# A helical minibinder against an LprI-like protein from Hoeflea

The binder covers a mostly helical surface of the lysozyme inhibitor LprI-like N-terminal domain-containing protein from Hoeflea. A hydrophobic patch there adjoins a polar stretch and an exposed tyrosine.

Target sequence: MFRTYFLSLSIAGLLWGSPALADELPDCIDPQFQVEMTYCAGVDYEKADNELNALWPEVAAAAKERDEYVAEQAKSMGVPTTYEALLTAQRAWLKFRDAECEYQSYSFFGGTGQSMAGSLCLAQITRERIYQLRQAIDER

The 64-residue binder lays two helices across this surface and starts as: MRRGKASEEERAELMRLFFKFYKEMQEILEEFEAENPGNYSAIERLFRLLNSIIRRLLKIIMSL

Modelled complex:
Amino acid sequence: MFRTYFLSLSIAGLLWGSPALADELPDCIDPQFQVEMTYCAGVDYEKADNELNALWPEVAAAAKERDEYVAEQAKSMGVPTTYEALLTAQRAWLKFRDAECEYQSYSFFGGTGQSMAGSLCLAQITRERIYQLRQAIDER
Amino acid sequence: MRRGKASEEERAELMRLFFKFYKEMQEILEEFEAENPGNYSAIERLFRLLNSIIRRLLKIIMSL
């Protein structure tokens, strides 16, 4: 979960030369400059990632509940339980998210928009996953 | 990129409009979800479509 922050924080390191600049970014309501937009894109990704982490206990609980019916047979067949399959899927998705957004940021490689594009991608893909997981829970 | 100072100012204004659109779109979709619980499949497809458009818009703006 923490590897993704390096894309945002690496660029933000150039912004830490002044406490006054940090004071000018906290609300992200109407950023006027690209450096502020880059910071706010990172904040947006953090919001989406926090929402995913907050959702996860409910997603995990639903899988474990299904395993009250599935786990004995799955174990006898030598295949994963529902929760094990979910965890494998989520780990693969995390690797995909980080790799895909790094790849997409290369459309702006070396430019002022590269970090912002990466952060927007991370936020967008994370929200898509949140809705996929919510749909899976709801269809139970 | 081939234009002078006025083009730079136009790009900055377009970037501000782009970022405002992105934020407002996210807020509208969150409100839509709250008003339509259980429609996550439709919301996910709409997010996917809008994300594709947003990526193209950003590329266009950054190439001006």

Each step mutates the parent sequence, the best design so far. All structures and all shifts in binding are computed, and none has been checked by experiment.

## The hydrophobic patch and its surroundings

In step 1, R55M and L58F on helix 2 increase predicted affinity. Binder R55 only grazes the target, whereas M55 rests against target L120 and Q124. F58 keeps the leucine's contacts with target F108 and A117 and adds M116 and L120. Fuller burial of the patch is the likely benefit, and both mutations are kept.

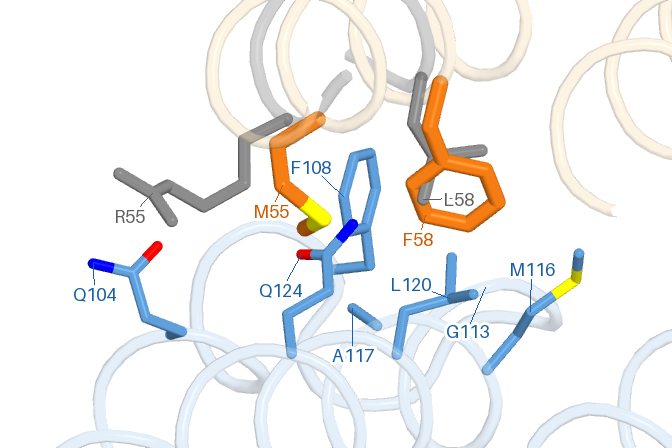
L58F and R55M near target F108, M116, L120 and Q124, with old side chains gray, new ones orange and target residues blue. Throughout, dashed lines are the polar contacts of just the one model drawn; some don't hold up in repeat predictions, and the text doesn't count them.

Step 2, S41A with M62E, leaves predicted affinity about level. A41 settles against target Q135, while E62 trades the methionine's packing with target Q34 and G113 for a hydrogen bond to Q34. These exchanges may balance, and the parent sequence stands.

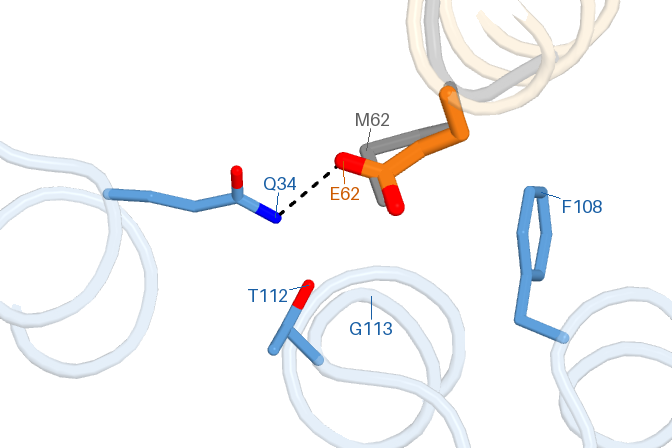
M62E beside target Q34, F108 and G113.

F19W, Q26N, F47V and M62S make little computed difference in step 3 and are not adopted. On helix 1, W19 extends to target A41. On helix 2, the smaller V47 gives up target Q124 and R127, and S62 retains only F108.

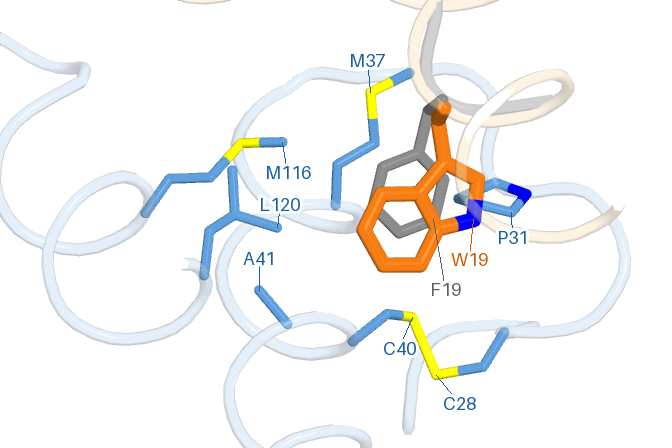
F19W among target P31, M37, C40 and A41.

Step 4 combines E30F, Y40L and F58Q and is predicted to bind far worse. No reliable bound arrangement emerges, so the new contacts are unknown. The mutations remove a salt bridge to target K47 and a ring lying on target R134, Q135 and D138, and they make the patch-facing position 58 polar. Any of these could contribute.

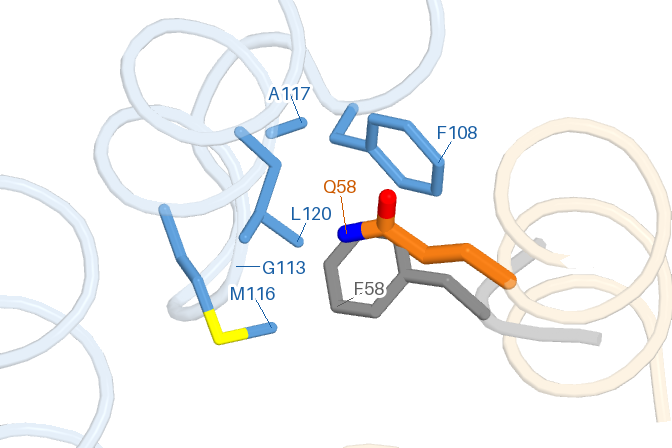
F58Q with target F108, M116, A117 and L120.

With Q26P, I43M and K59Q in step 5, predicted affinity decreases. M43 still meets target Y131, but Q59 lacks the lysine's hydrogen bond to target Q104. Proline may distort helix 1, consistent with the loss of its salt bridges to target D44 and K47.

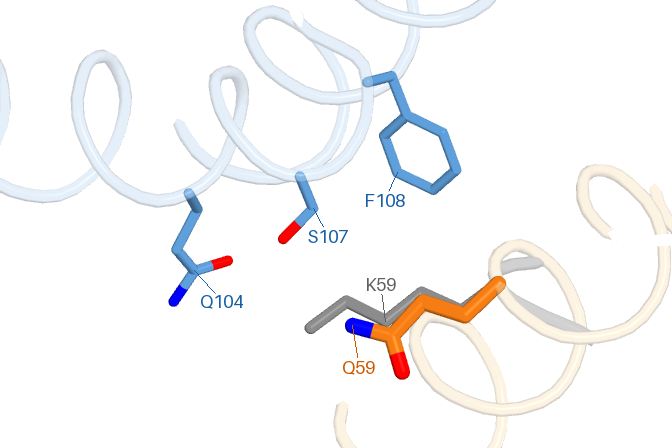
K59Q beside target Q104, S107 and F108.

Step 6 brings E44G, K59F and M62E, and the modelled interface improves. G44 removes a negative charge near target E128. F59 exchanges the bond to target Q104 for packing against S107 and F108, and E62 hydrogen-bonds to target Q34 and the G113 backbone. Since M62E with S41A is neutral, the other two mutations may matter more. All three enter the parent sequence.

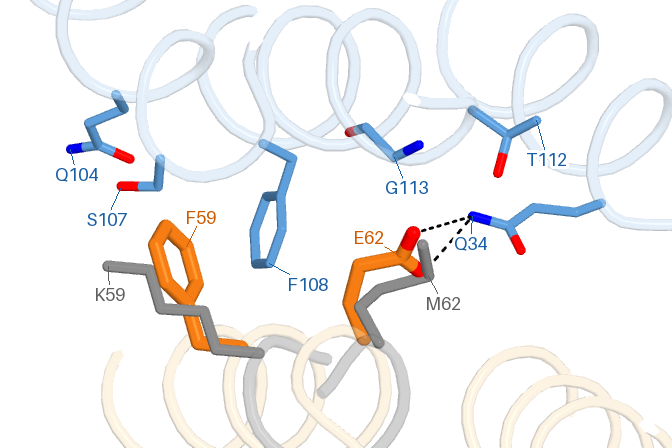
M62E and K59F around target Q34, S107, F108 and G113.

S41E, M55L and F59I are computed to be strongly unfavorable in step 7. E41 stays against target Q135, but L55 loses target L120, I59 loses S107, and binder E62 leaves G113. Although still hydrophobic, the branched side chains apparently fit this surface less well.

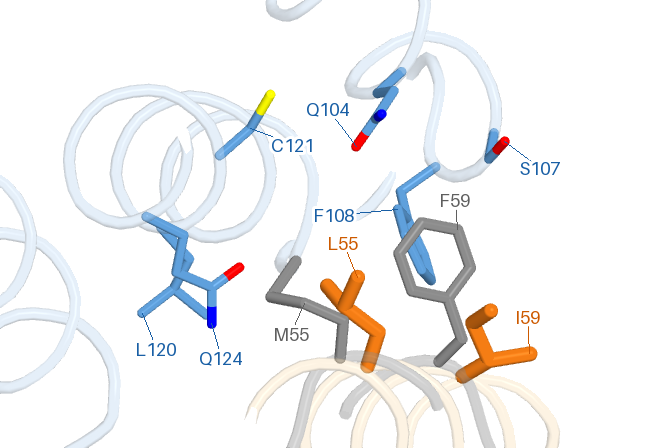
F59I and M55L near target S107, F108, L120 and Q124.

## The polar stretch and the helix 1 contacts

In step 8, F19M, F47K and F59L make predicted affinity fall steeply, and the binder cannot be placed with confidence. The replaced rings cover target P31 and M37, the stretch from Q124 to Y131, and F108, respectively. Their separate costs cannot be resolved.

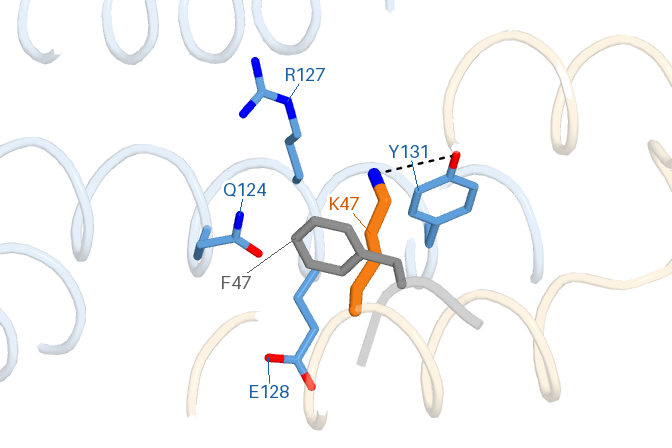
F47K with target Q124, R127, E128 and Y131.

K23E, E30P, N51S and E62K, in step 9, are predicted to bind much worse, again without a dependable complex. In the parent sequence, K23 pairs with target D44, while N51 and E62 hydrogen-bond to target Q124 and Q34. Repulsion between E23 and target D44 and a proline within helix 1 are plausible causes.

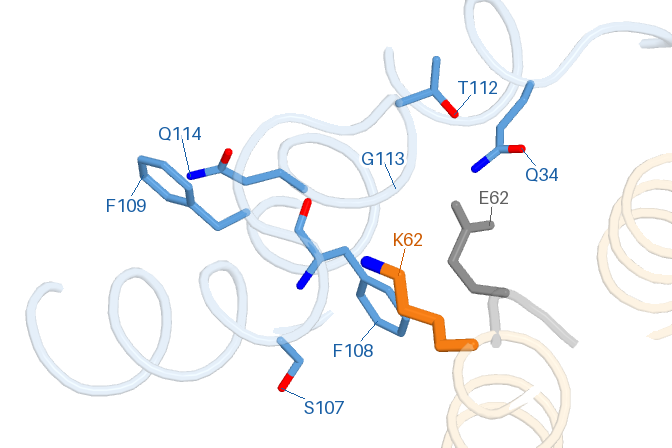
E62K, overlaid on the parent's bound position, near target Q34, F108 and G113.

The modelled interface deteriorates severely with F18Y, E33F, Y40L and F47M in step 10. Y18 adds a hydroxyl where phenylalanine meets target L120, and L40 and M47 remove rings from the target helix bearing Y131. The binder's placement is too uncertain for contacts to explain the result.

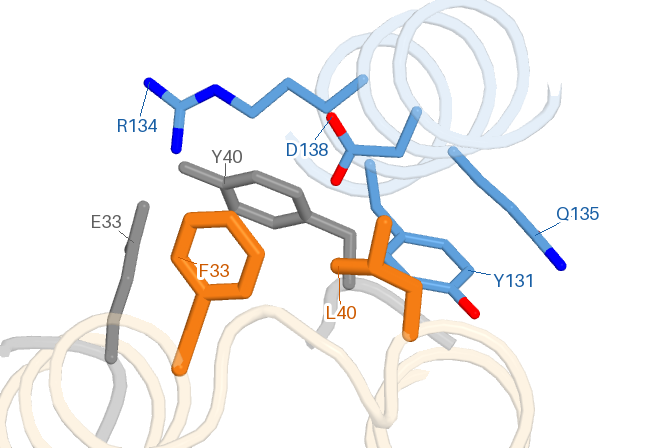
Y40L and E33F with target Y131, R134, Q135 and D138.

Step 11 introduces R11H, N39D, F47S and S63T, and predicted affinity rises. H11 and T63 only brush the target, and the loop residue D39 makes no lasting contact. S47 gives up target Q124, R127 and E128 but keeps Y131, which binder L29 now also reaches. These contacts do not readily explain the gain. All four mutations are carried forward.

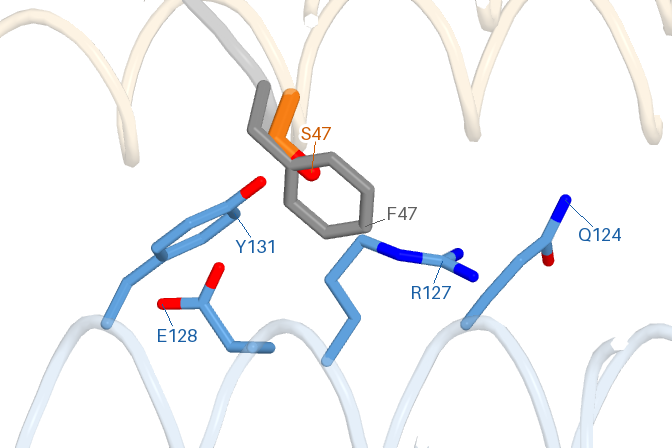
F47S facing target Q124, R127, E128 and Y131.

F18N, L29I, G38R and F58M sharply decrease predicted affinity in step 12. N18 leaves target M116 and L120, M58 also loses L120, and I29 leaves Y131. New salt bridges, including one from R38 to target D138, appear not to repay the lost hydrophobic packing.

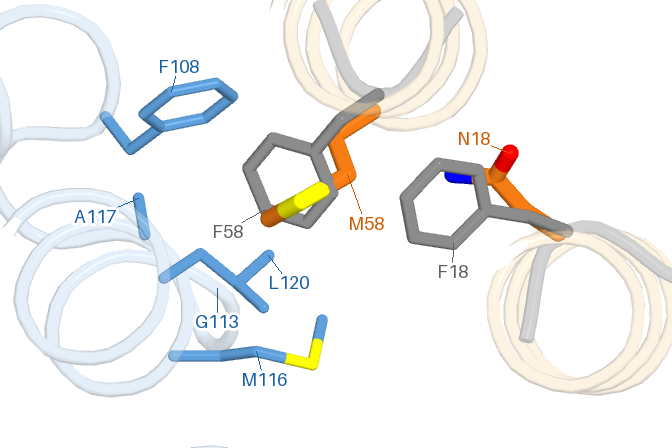
F58M and F18N around target F108, M116 and L120.

In step 13, F19W with Q26L is computed to be roughly neutral, so the parent sequence remains. W19 adds target A41 and M116, while L26 forfeits a hydrogen bond to target D44. The effects may cancel, or both may be small.

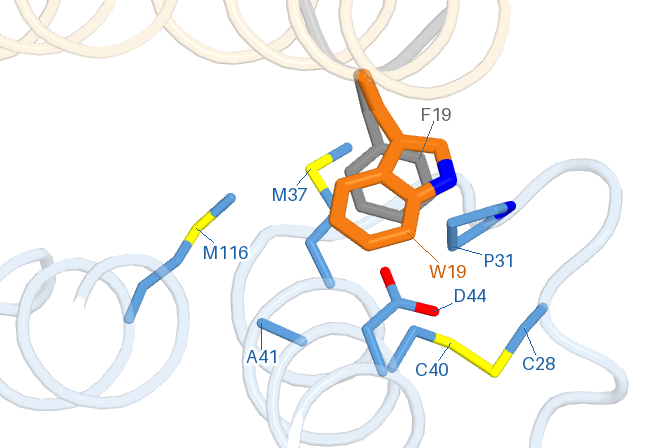
F19W near target P31, M37, A41 and M116.

## Along the target helix from L120 to D138

Step 14, with I43V, S47L and T63Y, is predicted to bind worse. V43 keeps target Y131, L47 adds R127 and E128, and Y63 hydrogen-bonds to the target S107 backbone. Losses elsewhere, including the salt bridge from binder K23 to target D44, may outweigh these additions.

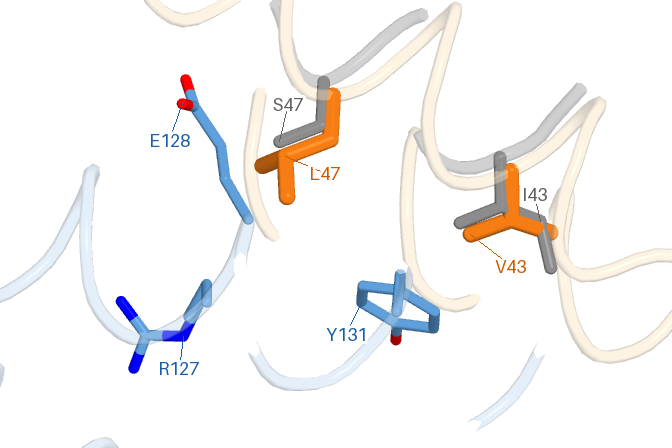
S47L and I43V beside target R127, E128 and Y131.

L29K, E33I and Y40F, in step 15, are computed to be highly unfavorable and yield no trustworthy complex. K29 puts a charge where leucine lies against target Y131, and F40 removes a hydroxyl near the polar target residues R134, Q135 and D138. Either could be costly.

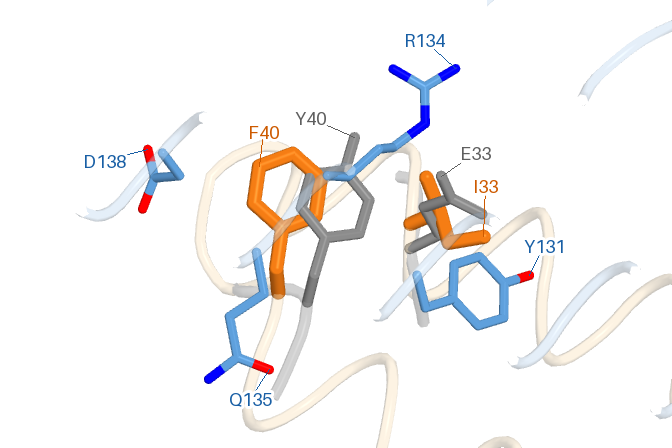
Y40F and E33I with target Y131, R134, Q135 and D138.

With E33S, Y40F and E62V in step 16, predicted affinity falls markedly. S33 has no stable contact, F40 loses target D138, and V62 cannot make the glutamate's hydrogen bond to target Q34. The recurrence of Y40F suggests that a polar group matters there, although it is never tested alone.

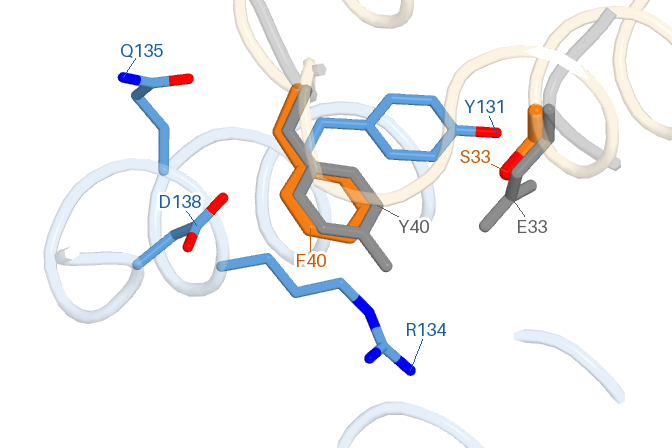
Y40F and E33S near target Y131, R134, Q135 and D138.

Step 17, comprising L29V, E30D and N51Y, is predicted to bind better. N51 touches only target Q124, whereas Y51 also covers L120 and C121 and hydrogen-bonds to Q104. A ring tipped with a hydroxyl plausibly suits this boundary between hydrophobic and polar surface. V29 and D30 make little or no contact but may act indirectly. All three join the parent sequence.

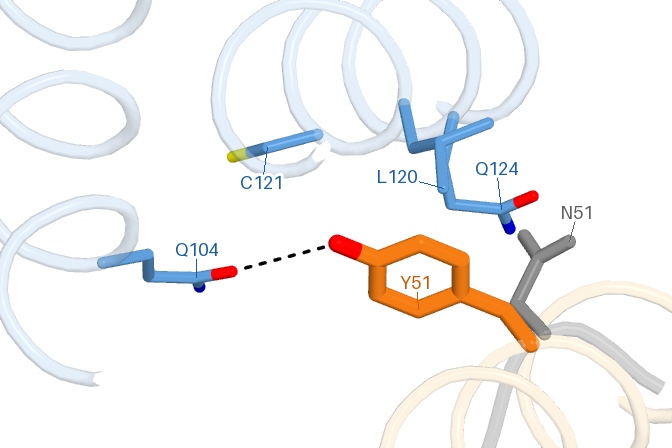
N51Y among target Q104, L120, C121 and Q124.

F19L, I43V and M55F follow in step 18, and the modelled interface deteriorates greatly. L19 loses target P31 and C40, while V43 keeps Y131. F55 shifts from target F108 and A117 toward C121 and Q124, where it may crowd binder Y51.

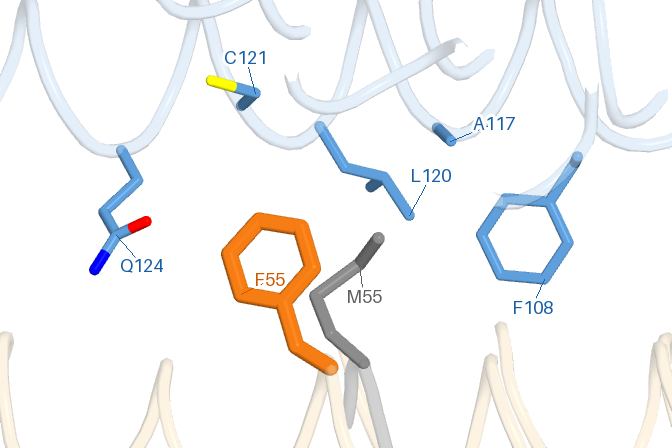
M55F near target F108, A117, L120, C121 and Q124.

In step 19, F19W, Y40H and L46F leave predicted affinity essentially unchanged and are not retained. W19 adds target M116, and F46 makes no steady contact. H40 preserves the tyrosine's packing and hydrogen-bonds to target D138, suggesting that another polar ring can serve here.

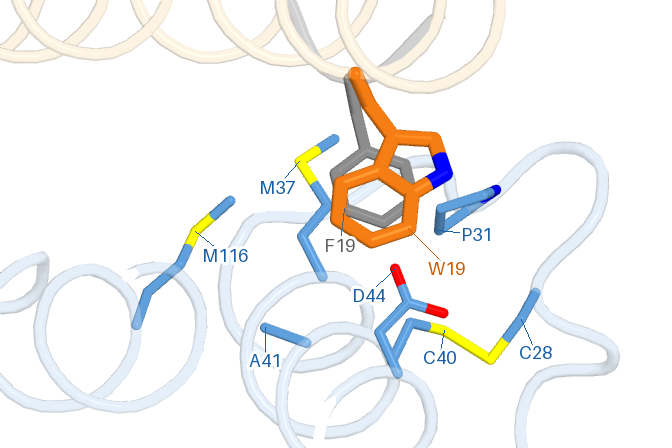
F19W beside target P31, M37, C40 and M116.

## The whole interface

The best design comes from step 17 and includes the mutations kept in steps 1, 6 and 11. Its interface is modelled with confidence, and it is predicted to bind far better than the start.

Final sequence: MRRGKASEEEHAELMRLFFKFYKEMQEIVDEFEAENPGDYSAIGRLSRLLYSIIMRLFFIIETL

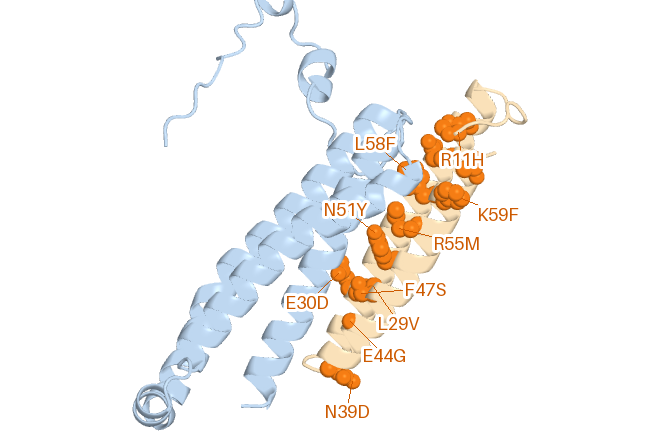
The final complex, with the target pale blue, the binder pale orange and side chains that differ from the start as orange spheres.

Because mutations come in groups, the preferences at single positions are inferences. The predictions favor covering the target patch of F108, M116, A117 and L120 with binder M55, F58 and F59, with Y51 bridging to target Q104. On helix 1, they favor keeping F18, an aromatic ring at 19 against target P31, M37 and C40, and Y22, K23 and Q26 as polar partners for target D44.

Toward target Y131 and Q135, the predictions favor a polar ring at binder position 40 and isoleucine at 43, while serine suffices at 47. They disfavor prolines within helix 1, an acid at 23, polar replacements at 18 or 58, branched side chains at 55 or 59, and phenylalanine at 55.